# Antibody mutations at the surface of an ArsR-type protein

The starting design is an antibody Fv modeled against a bacterial HTH arsR-type domain-containing protein.

Target sequence: MTIEQLAASDEQRVRIFKALADPTRLQIIRTLKGSRTELNCGEIGERCEASKSNASYHFRTLREAGLILVRKEAQTKYIQLHYETFDTYLPGFLDSL

Starting design: VH: QVQLQQSGPRLVRPSQTLSLTCAISGDLSNLRYYRWSWIRQSPSRGLEWLGRTLLYYVDQNDYAVSVKSRITVNPDTSRNQFTLQLNSVTPEDTALYYCARMRLAEPYRSPLYFDYWGQGTLVTVSS VL: QSALTQPASVSGSPGQSITISCTGTSSDVGRLKYVNWYQQHPDKAPKVLLYEVNKRPSGVSSRFSGSKSGNTASLTISGLQAEDQADYHCSSTIRDLLYVFGGGTKLTVL

Structure prediction before any mutation:
Amino acid sequence: MTIEQLAASDEQRVRIFKALADPTRLQIIRTLKGSRTELNCGEIGERCEASKSNASYHFRTLREAGLILVRKEAQTKYIQLHYETFDTYLPGFLDSL
Amino acid sequence: QVQLQQSGPRLVRPSQTLSLTCAISGDLSNLRYYRWSWIRQSPSRGLEWLGRTLLYYVDQNDYAVSVKSRITVNPDTSRNQFTLQLNSVTPEDTALYYCARMRLAEPYRSPLYFDYWGQGTLVTVSS
Amino acid sequence: QSALTQPASVSGSPGQSITISCTGTSSDVGRLKYVNWYQQHPDKAPKVLLYEVNKRPSGVSSRFSGSKSGNTASLTISGLQAEDQADYHCSSTIRDLLYVFGGGTKLTVL
């Protein structure tokens, strides 16, 4: 791994840690981990008791850190964990949560 | 069972863009639970993974570092297709190009292996 | 140069066992937890033989087996048959979601 590759990898790690340093975002991850299927944004908001405006900020923060996958079908957004990111940067973290 | 059918030009001039299409047919259920990749093969470099799309999650594509500045993989879910676009090609990009489906493992859906491959498209980059 | 090193060629006679090695050449691939093996006949796409070092997908003969020691994975083909003549590629998944393939090994059945 080159110095440039290491710096880019650490930049990604920092984004991930910043995204996880929030109780609401940790609860969003727990909710998604417990689901066998995608959940829409409304379902996640209700289960996490997040305000509507806060929910959008939290989802954007998680998505930009690569921790969730978002797809749009019609006017509904569906969300699942991006397990590959956890496997790569945080092995064992999901099991501990 | 799925089938992956490739199409696109076989000759591309240097500095142009190489574009290939992979069409998915057969069992089209659950496409979003697989990963869809482009892989190329040359005598000097062997098999090289280039990048992938998740089809329905377009902002989550991943690309090999060696081509990251030049590559785009574009899904088209309305036609069950995905394309490779490789910009600014040189003769070193001459290769046999494959699309392939990556199967995922339970329970964390980690990458497993490429189970279905397209027929391959030999693309030559020359003047 | 590939981060996974394979011999360029190996040969064997029908009925024999042969082994093809795949060695990680950097710290990023030295742990080889997710090694796969692919068989490729001329003018055909690769086909998976083994995944996760030693697991066989449904339909793959038990003549194909895999092992790992340190940073070297091995594919063993027992009871060598003429149709085993092909190219064999190892691969691994490394950090940052990158796939790496070995340079490939041409197996000749004598």

Numbering runs sequentially along each chain, without an antibody scheme. Every structure and binding effect here is calculated, and none has been tested at the bench.

CDR-H2 lies against the target's strands, with heavy Leu54, Tyr57 and Gln60 around target Leu69. On the target's helices, Arg63 pairs with heavy Asp59, and Glu84 with heavy Arg35 and Arg52. CDR-H3 and CDR-L3 add packing nearby. Each mutant is made from and compared with the incumbent, the best design so far.

1. Problem: What happens on changing heavy tyrosine 57 to leucine in CDR-H2? Solution: Predicted binding is reduced. The tyrosine hydrogen-bonds to target Glu38 and Gln80 and rests against Leu69, Val70, Arg71 and Gln80. Leucine probably cannot cover that surface, though the mutant cannot be placed reliably.

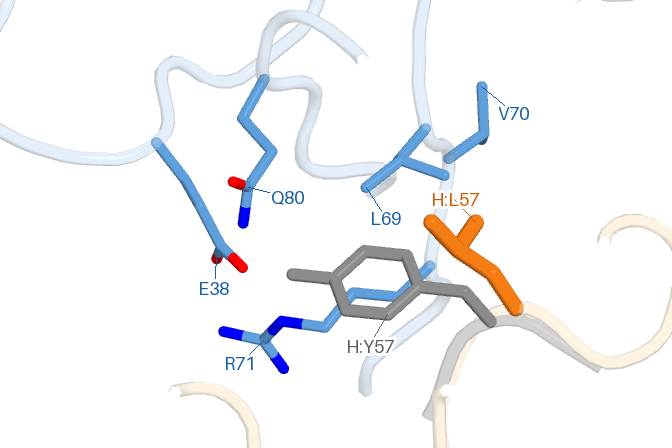
Heavy tyrosine 57 (gray, old) to leucine (orange, new), overlaid on the earlier pose, with target Glu38, Leu69, Val70, Arg71 and Gln80 in blue. Here and below, any dashes link polar atoms that lie close in one sampled model; some don't hold up in repeat predictions, and the text doesn't count them.

2. Problem: How does light aspartate 96 to asparagine, in CDR-L3, fare? Solution: Predicted binding is essentially unchanged. A hydrogen bond to target Tyr89 gives way to a glancing contact with Thr88, suggesting that neither the bond nor the charge matters much here.

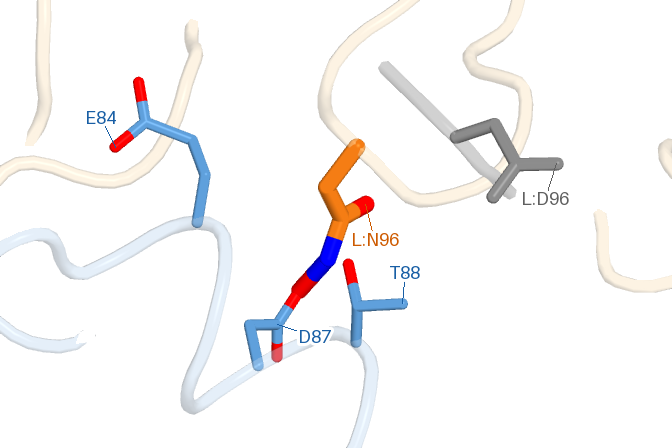
Light aspartate 96 to asparagine, overlaid on the new pose, with target Glu84, Asp87 and Thr88.

3. Problem: What follows from heavy arginine 52 to glutamine plus heavy leucine 54 to isoleucine, both in CDR-H2? Solution: The calculation has no clear preference, so the starting design stays. Glutamine replaces the salt bridge to target Glu84 with a hydrogen bond, while isoleucine keeps the packing against target Leu69. Each seems a workable substitute.

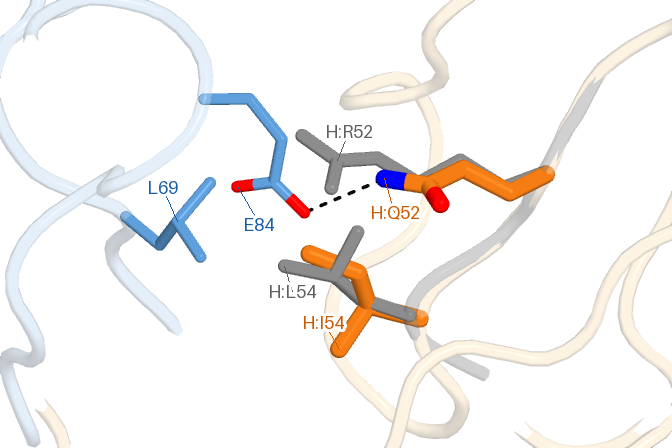
Heavy arginine 52 to glutamine and leucine 54 to isoleucine, overlaid on the new pose, with target Leu69 and Glu84.

4. Problem: What does light threonine 93 to lysine do in CDR-L3? Solution: The mutant is favored by the calculation and becomes the incumbent. Threonine has no lasting target contact, whereas lysine just reaches target Glu84 and Thr88, perhaps helping through its positive charge near the acid. Heavy Val58 also gains a backbone hydrogen bond with target Val70.

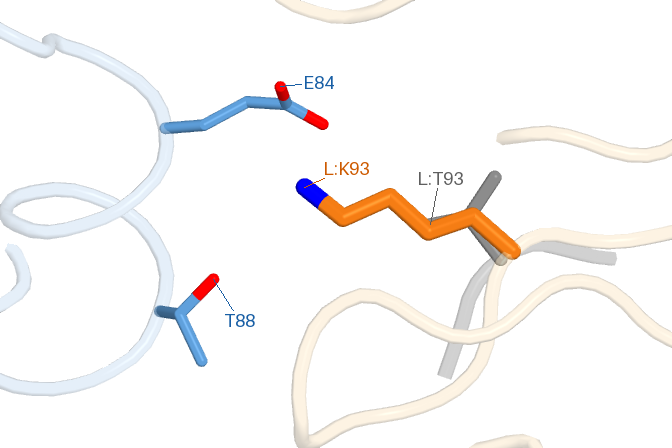
Light threonine 93 to lysine, with target Glu84 and Thr88.

5. Problem: What comes of heavy aspartate 59 to asparagine in CDR-H2? Solution: This mutant is expected to be a weaker binder. Aspartate forms a salt bridge with target Arg63, which a neutral amide cannot do. Lost charge is the likely cause, although the mutant's pose is uncertain.

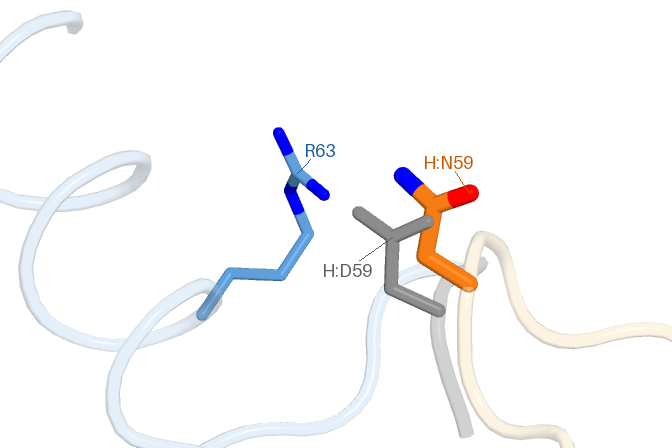
Heavy aspartate 59 to asparagine, with target Arg63.

6. Problem: How does light aspartate 28 to valine, in CDR-L1, compare? Solution: Predicted binding stays about level. Aspartate only grazes target Met1 and valine finds no regular partner, so little seems to be at stake.

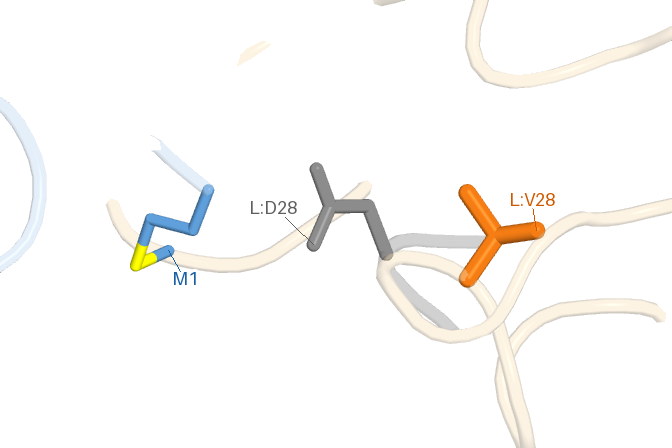
Light aspartate 28 to valine, with target Met1.

7. Problem: What is the effect of heavy serine 110 to lysine in CDR-H3? Solution: The calculation is indifferent. Serine brushes target Asp87, but lysine makes no steady contact despite its complementary charge. Light Asp28 settles against target Met1, without evident benefit.

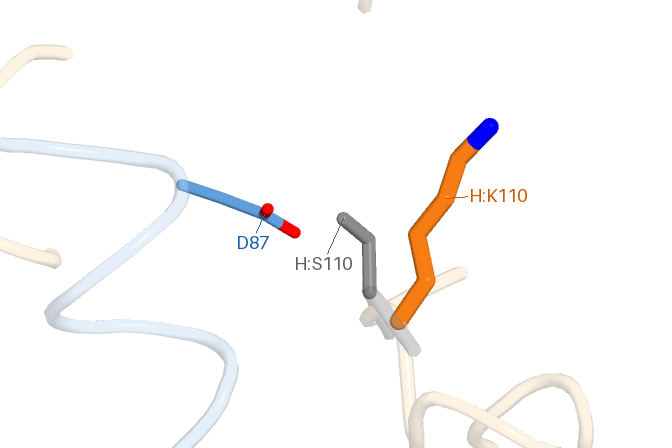
Heavy serine 110 to lysine, with target Asp87.

8. Problem: What about heavy tyrosine 57 to aspartate? Solution: It is strongly disfavored by the calculation. No dependable pose replaces the one in which tyrosine covers target Leu69, Val70 and Arg71. A short acid probably packs poorly there and may repel target Glu38.

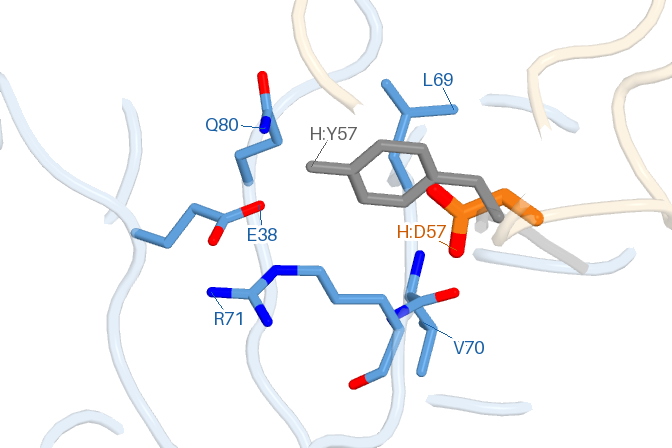
Heavy tyrosine 57 to aspartate, overlaid on the earlier pose, with target Glu38, Leu69 and Arg71.

9. Problem: How does heavy tyrosine 57 to serine fare? Solution: Predicted binding is greatly reduced. The mutant's placement is unresolved, but serine's hydroxyl presumably sits too near the backbone to copy tyrosine's hydrogen bonds, and no ring remains for packing.

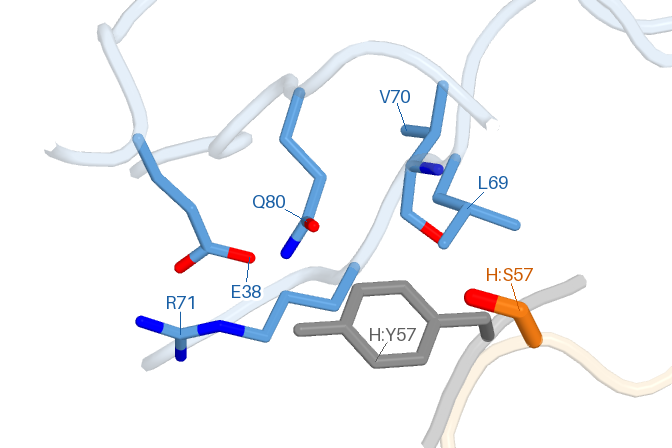
Heavy tyrosine 57 to serine, overlaid on the earlier pose, with target Glu38, Arg71 and Gln80.

10. Problem: What does heavy tyrosine 56 to aspartate do in CDR-H2? Solution: A weaker binder is expected. Both side chains merely skim target Val70 and Arg71, and the mutant even adds packing elsewhere, on target Tyr83 and Met1. The contacts do not explain this result.

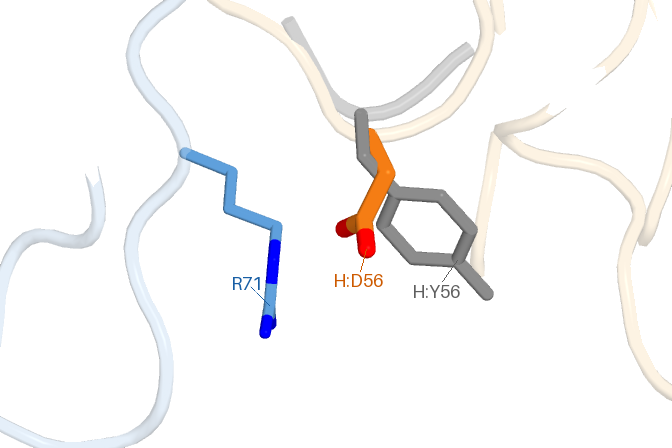
Heavy tyrosine 56 to aspartate, with target Arg71.

11. Problem: What follows from light aspartate 28 to phenylalanine? Solution: Predicted binding is about the same. The faint contact with target Met1 goes, and the ring, like valine, fails to engage the target. The position appears peripheral.

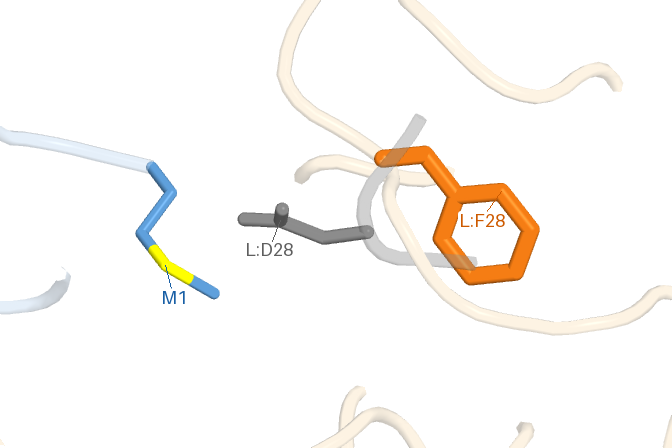
Light aspartate 28 to phenylalanine, with target Met1.

12. Problem: How does heavy tyrosine 57 to isoleucine compare? Solution: The mutant is expected to be a much weaker binder. It has no trustworthy pose, and hydrophobicity alone seems unable to replace the ring lying across the target's strand.

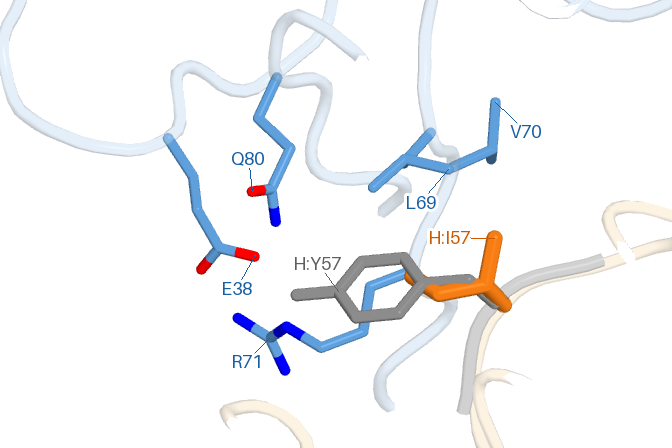
Heavy tyrosine 57 to isoleucine, with target Leu69, Val70 and Arg71.

13. Problem: What comes of heavy tyrosine 57 to valine? Solution: The calculation heavily disfavors it. The pose is again uncertain, and valine is probably too small to span target Leu69 through Arg71 as tyrosine does.

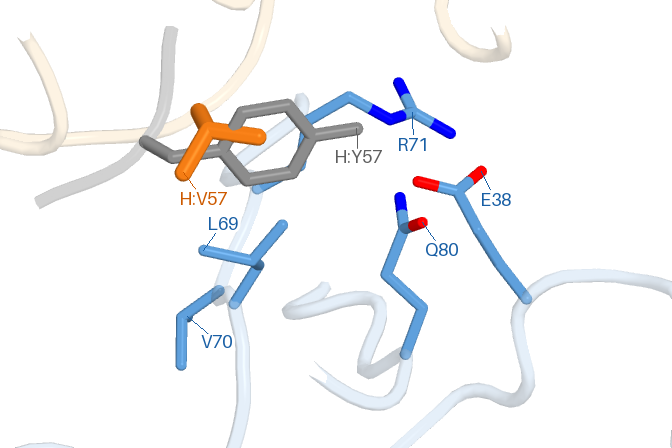
Heavy tyrosine 57 to valine, with target Leu69, Val70 and Arg71.

14. Problem: What happens with heavy arginine 35 to tyrosine, in CDR-H1, plus heavy tyrosine 57 to tryptophan? Solution: Predicted binding is greatly improved, and both mutations enter the incumbent. Heavy Arg35 only grazes target Leu69 and Glu84, while its replacement hydrogen-bonds to target His82 and Glu84. Tryptophan gives up the hydrogen bonds to target Glu38 and Gln80 but lies against Leu69, Val70, Arg71 and Gln80, suggesting that a broad aromatic face matters most there. Heavy Tyr108 also gains packing and a backbone hydrogen bond with target Tyr83. Neither mutation can be credited alone.

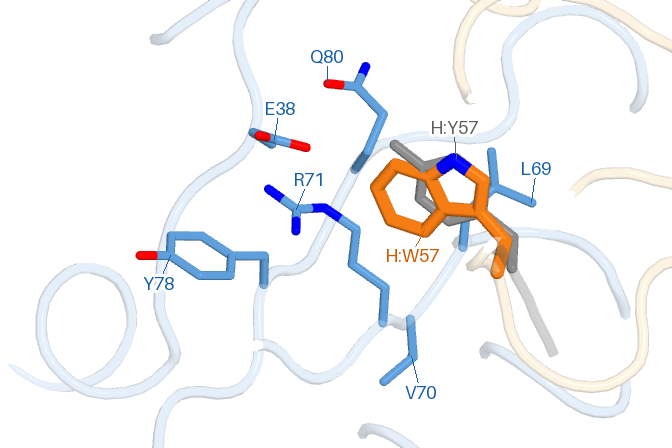
Heavy tyrosine 57 to tryptophan, with target Leu69, Val70, Arg71 and Gln80.

15. Problem: What does heavy glutamine 60 to tyrosine do in CDR-H2? Solution: A stronger binder is expected, and it becomes the incumbent. Glutamine rests on target Leu69, while tyrosine reaches His82 as well, plausibly filling the site better. CDR-H3 contacts also change: heavy Ala105 and Pro107 meet target Glu84 and Tyr83, respectively, as heavy Tyr108 leaves target Leu69 and Gln80.

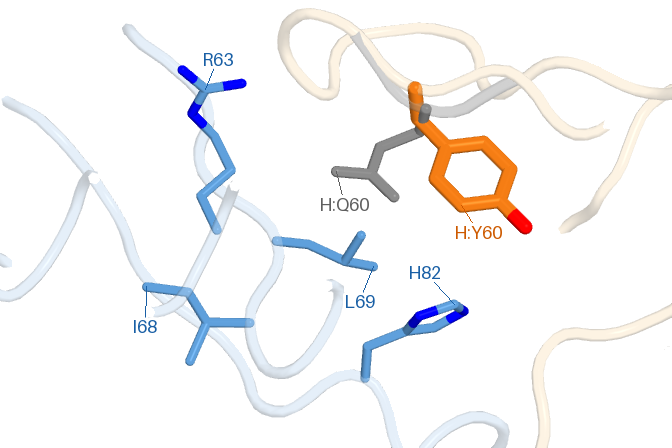
Heavy glutamine 60 to tyrosine, with target Arg63, Ile68, Leu69 and His82.

16. Problem: How does heavy valine 58 to asparagine, in CDR-H2, fare? Solution: Predicted binding is sharply reduced. The backbone hydrogen bond with target Val70 survives, but the packing against it disappears. This spot appears to need nonpolar contact as well as backbone pairing.

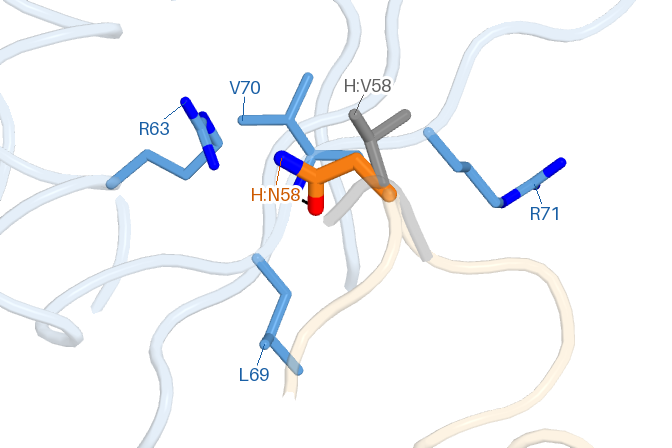
Heavy valine 58 to asparagine, with target Arg63, Leu69, Val70 and Arg71.

17. Problem: What follows from heavy alanine 105 to aspartate, in CDR-H3, plus light leucine 97 to alanine, in CDR-L3? Solution: The pair is strongly disfavored by the calculation. Both original residues press against target Glu84, the leucine also against Thr88, and neither replacement holds a contact. Light Tyr99 loses its hydrogen bond to target Glu84 too. Charge repulsion, lost bulk or both may be responsible.

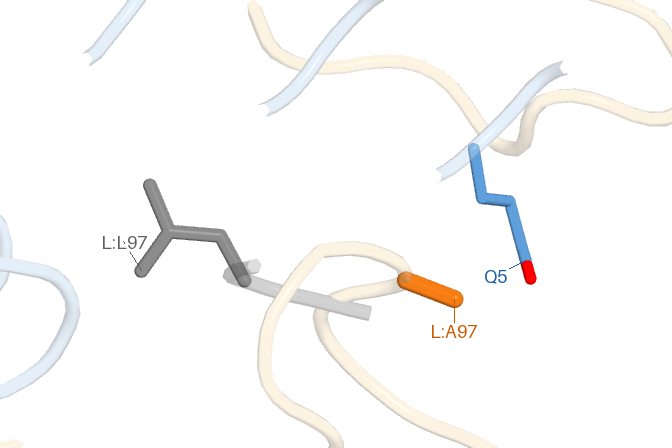
Light leucine 97 to alanine, overlaid on the new pose, with target Gln5.

18. Problem: What comes of heavy arginine 52 to asparagine plus light tyrosine 34 to asparagine, the latter in CDR-L1? Solution: Predicted binding is reduced. The arginine's salt bridge to target Glu84 and the tyrosine's hydrogen bond to target Asp87 vanish, and the pose shifts. Both asparagines may be too short to reach, but their effects cannot be separated.

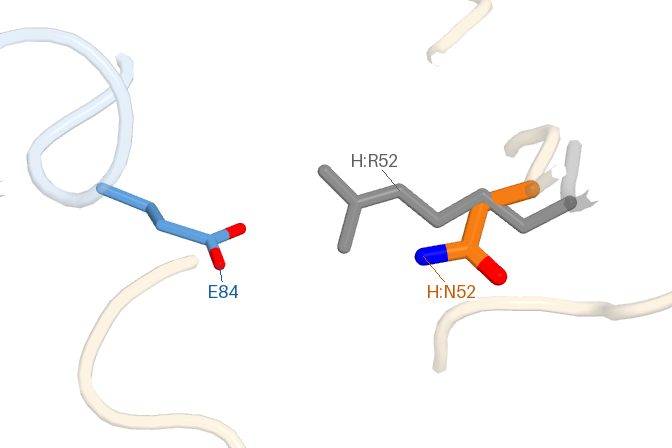
Heavy arginine 52 to asparagine, with target Glu84.

The best design overall is mutant 15, carrying heavy Tyr35, Trp57 and Tyr60 and light Lys93. Its interface is modeled with confidence, and it is expected to be a much stronger binder than the start.

Final design: VH: QVQLQQSGPRLVRPSQTLSLTCAISGDLSNLRYYYWSWIRQSPSRGLEWLGRTLLYWVDYNDYAVSVKSRITVNPDTSRNQFTLQLNSVTPEDTALYYCARMRLAEPYRSPLYFDYWGQGTLVTVSS VL: QSALTQPASVSGSPGQSITISCTGTSSDVGRLKYVNWYQQHPDKAPKVLLYEVNKRPSGVSSRFSGSKSGNTASLTISGLQAEDQADYHCSSKIRDLLYVFGGGTKLTVL

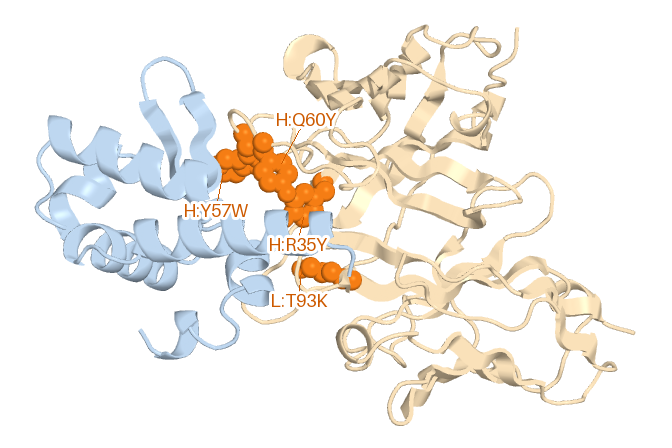
The final complex, with the target pale blue, the binder pale orange and side chains differing from the start as orange spheres.

Against this target's strands, the predictions favor a large aromatic at heavy 57, a nonpolar valine at heavy 58 on target Val70, and a tyrosine at heavy 60 spanning target Leu69 and His82. Beside them, they favor an acid at heavy 59 facing target Arg63. Around target Glu84, they favor hydrogen-bond donors and positive charges (heavy Tyr35 and Arg52, light Lys93 and Tyr99), with nonpolar packing from heavy Ala105 and light Leu97, though most of these are not tested singly.

Light 28, light 96 and heavy 110 tolerate the substitutions tried. The predictions argue against small or aliphatic residues at heavy 57, aspartate at heavy 56, asparagine at heavy 58 or 59, and paired mutations that strip contacts from the target helix bearing Glu84, Asp87 and Thr88.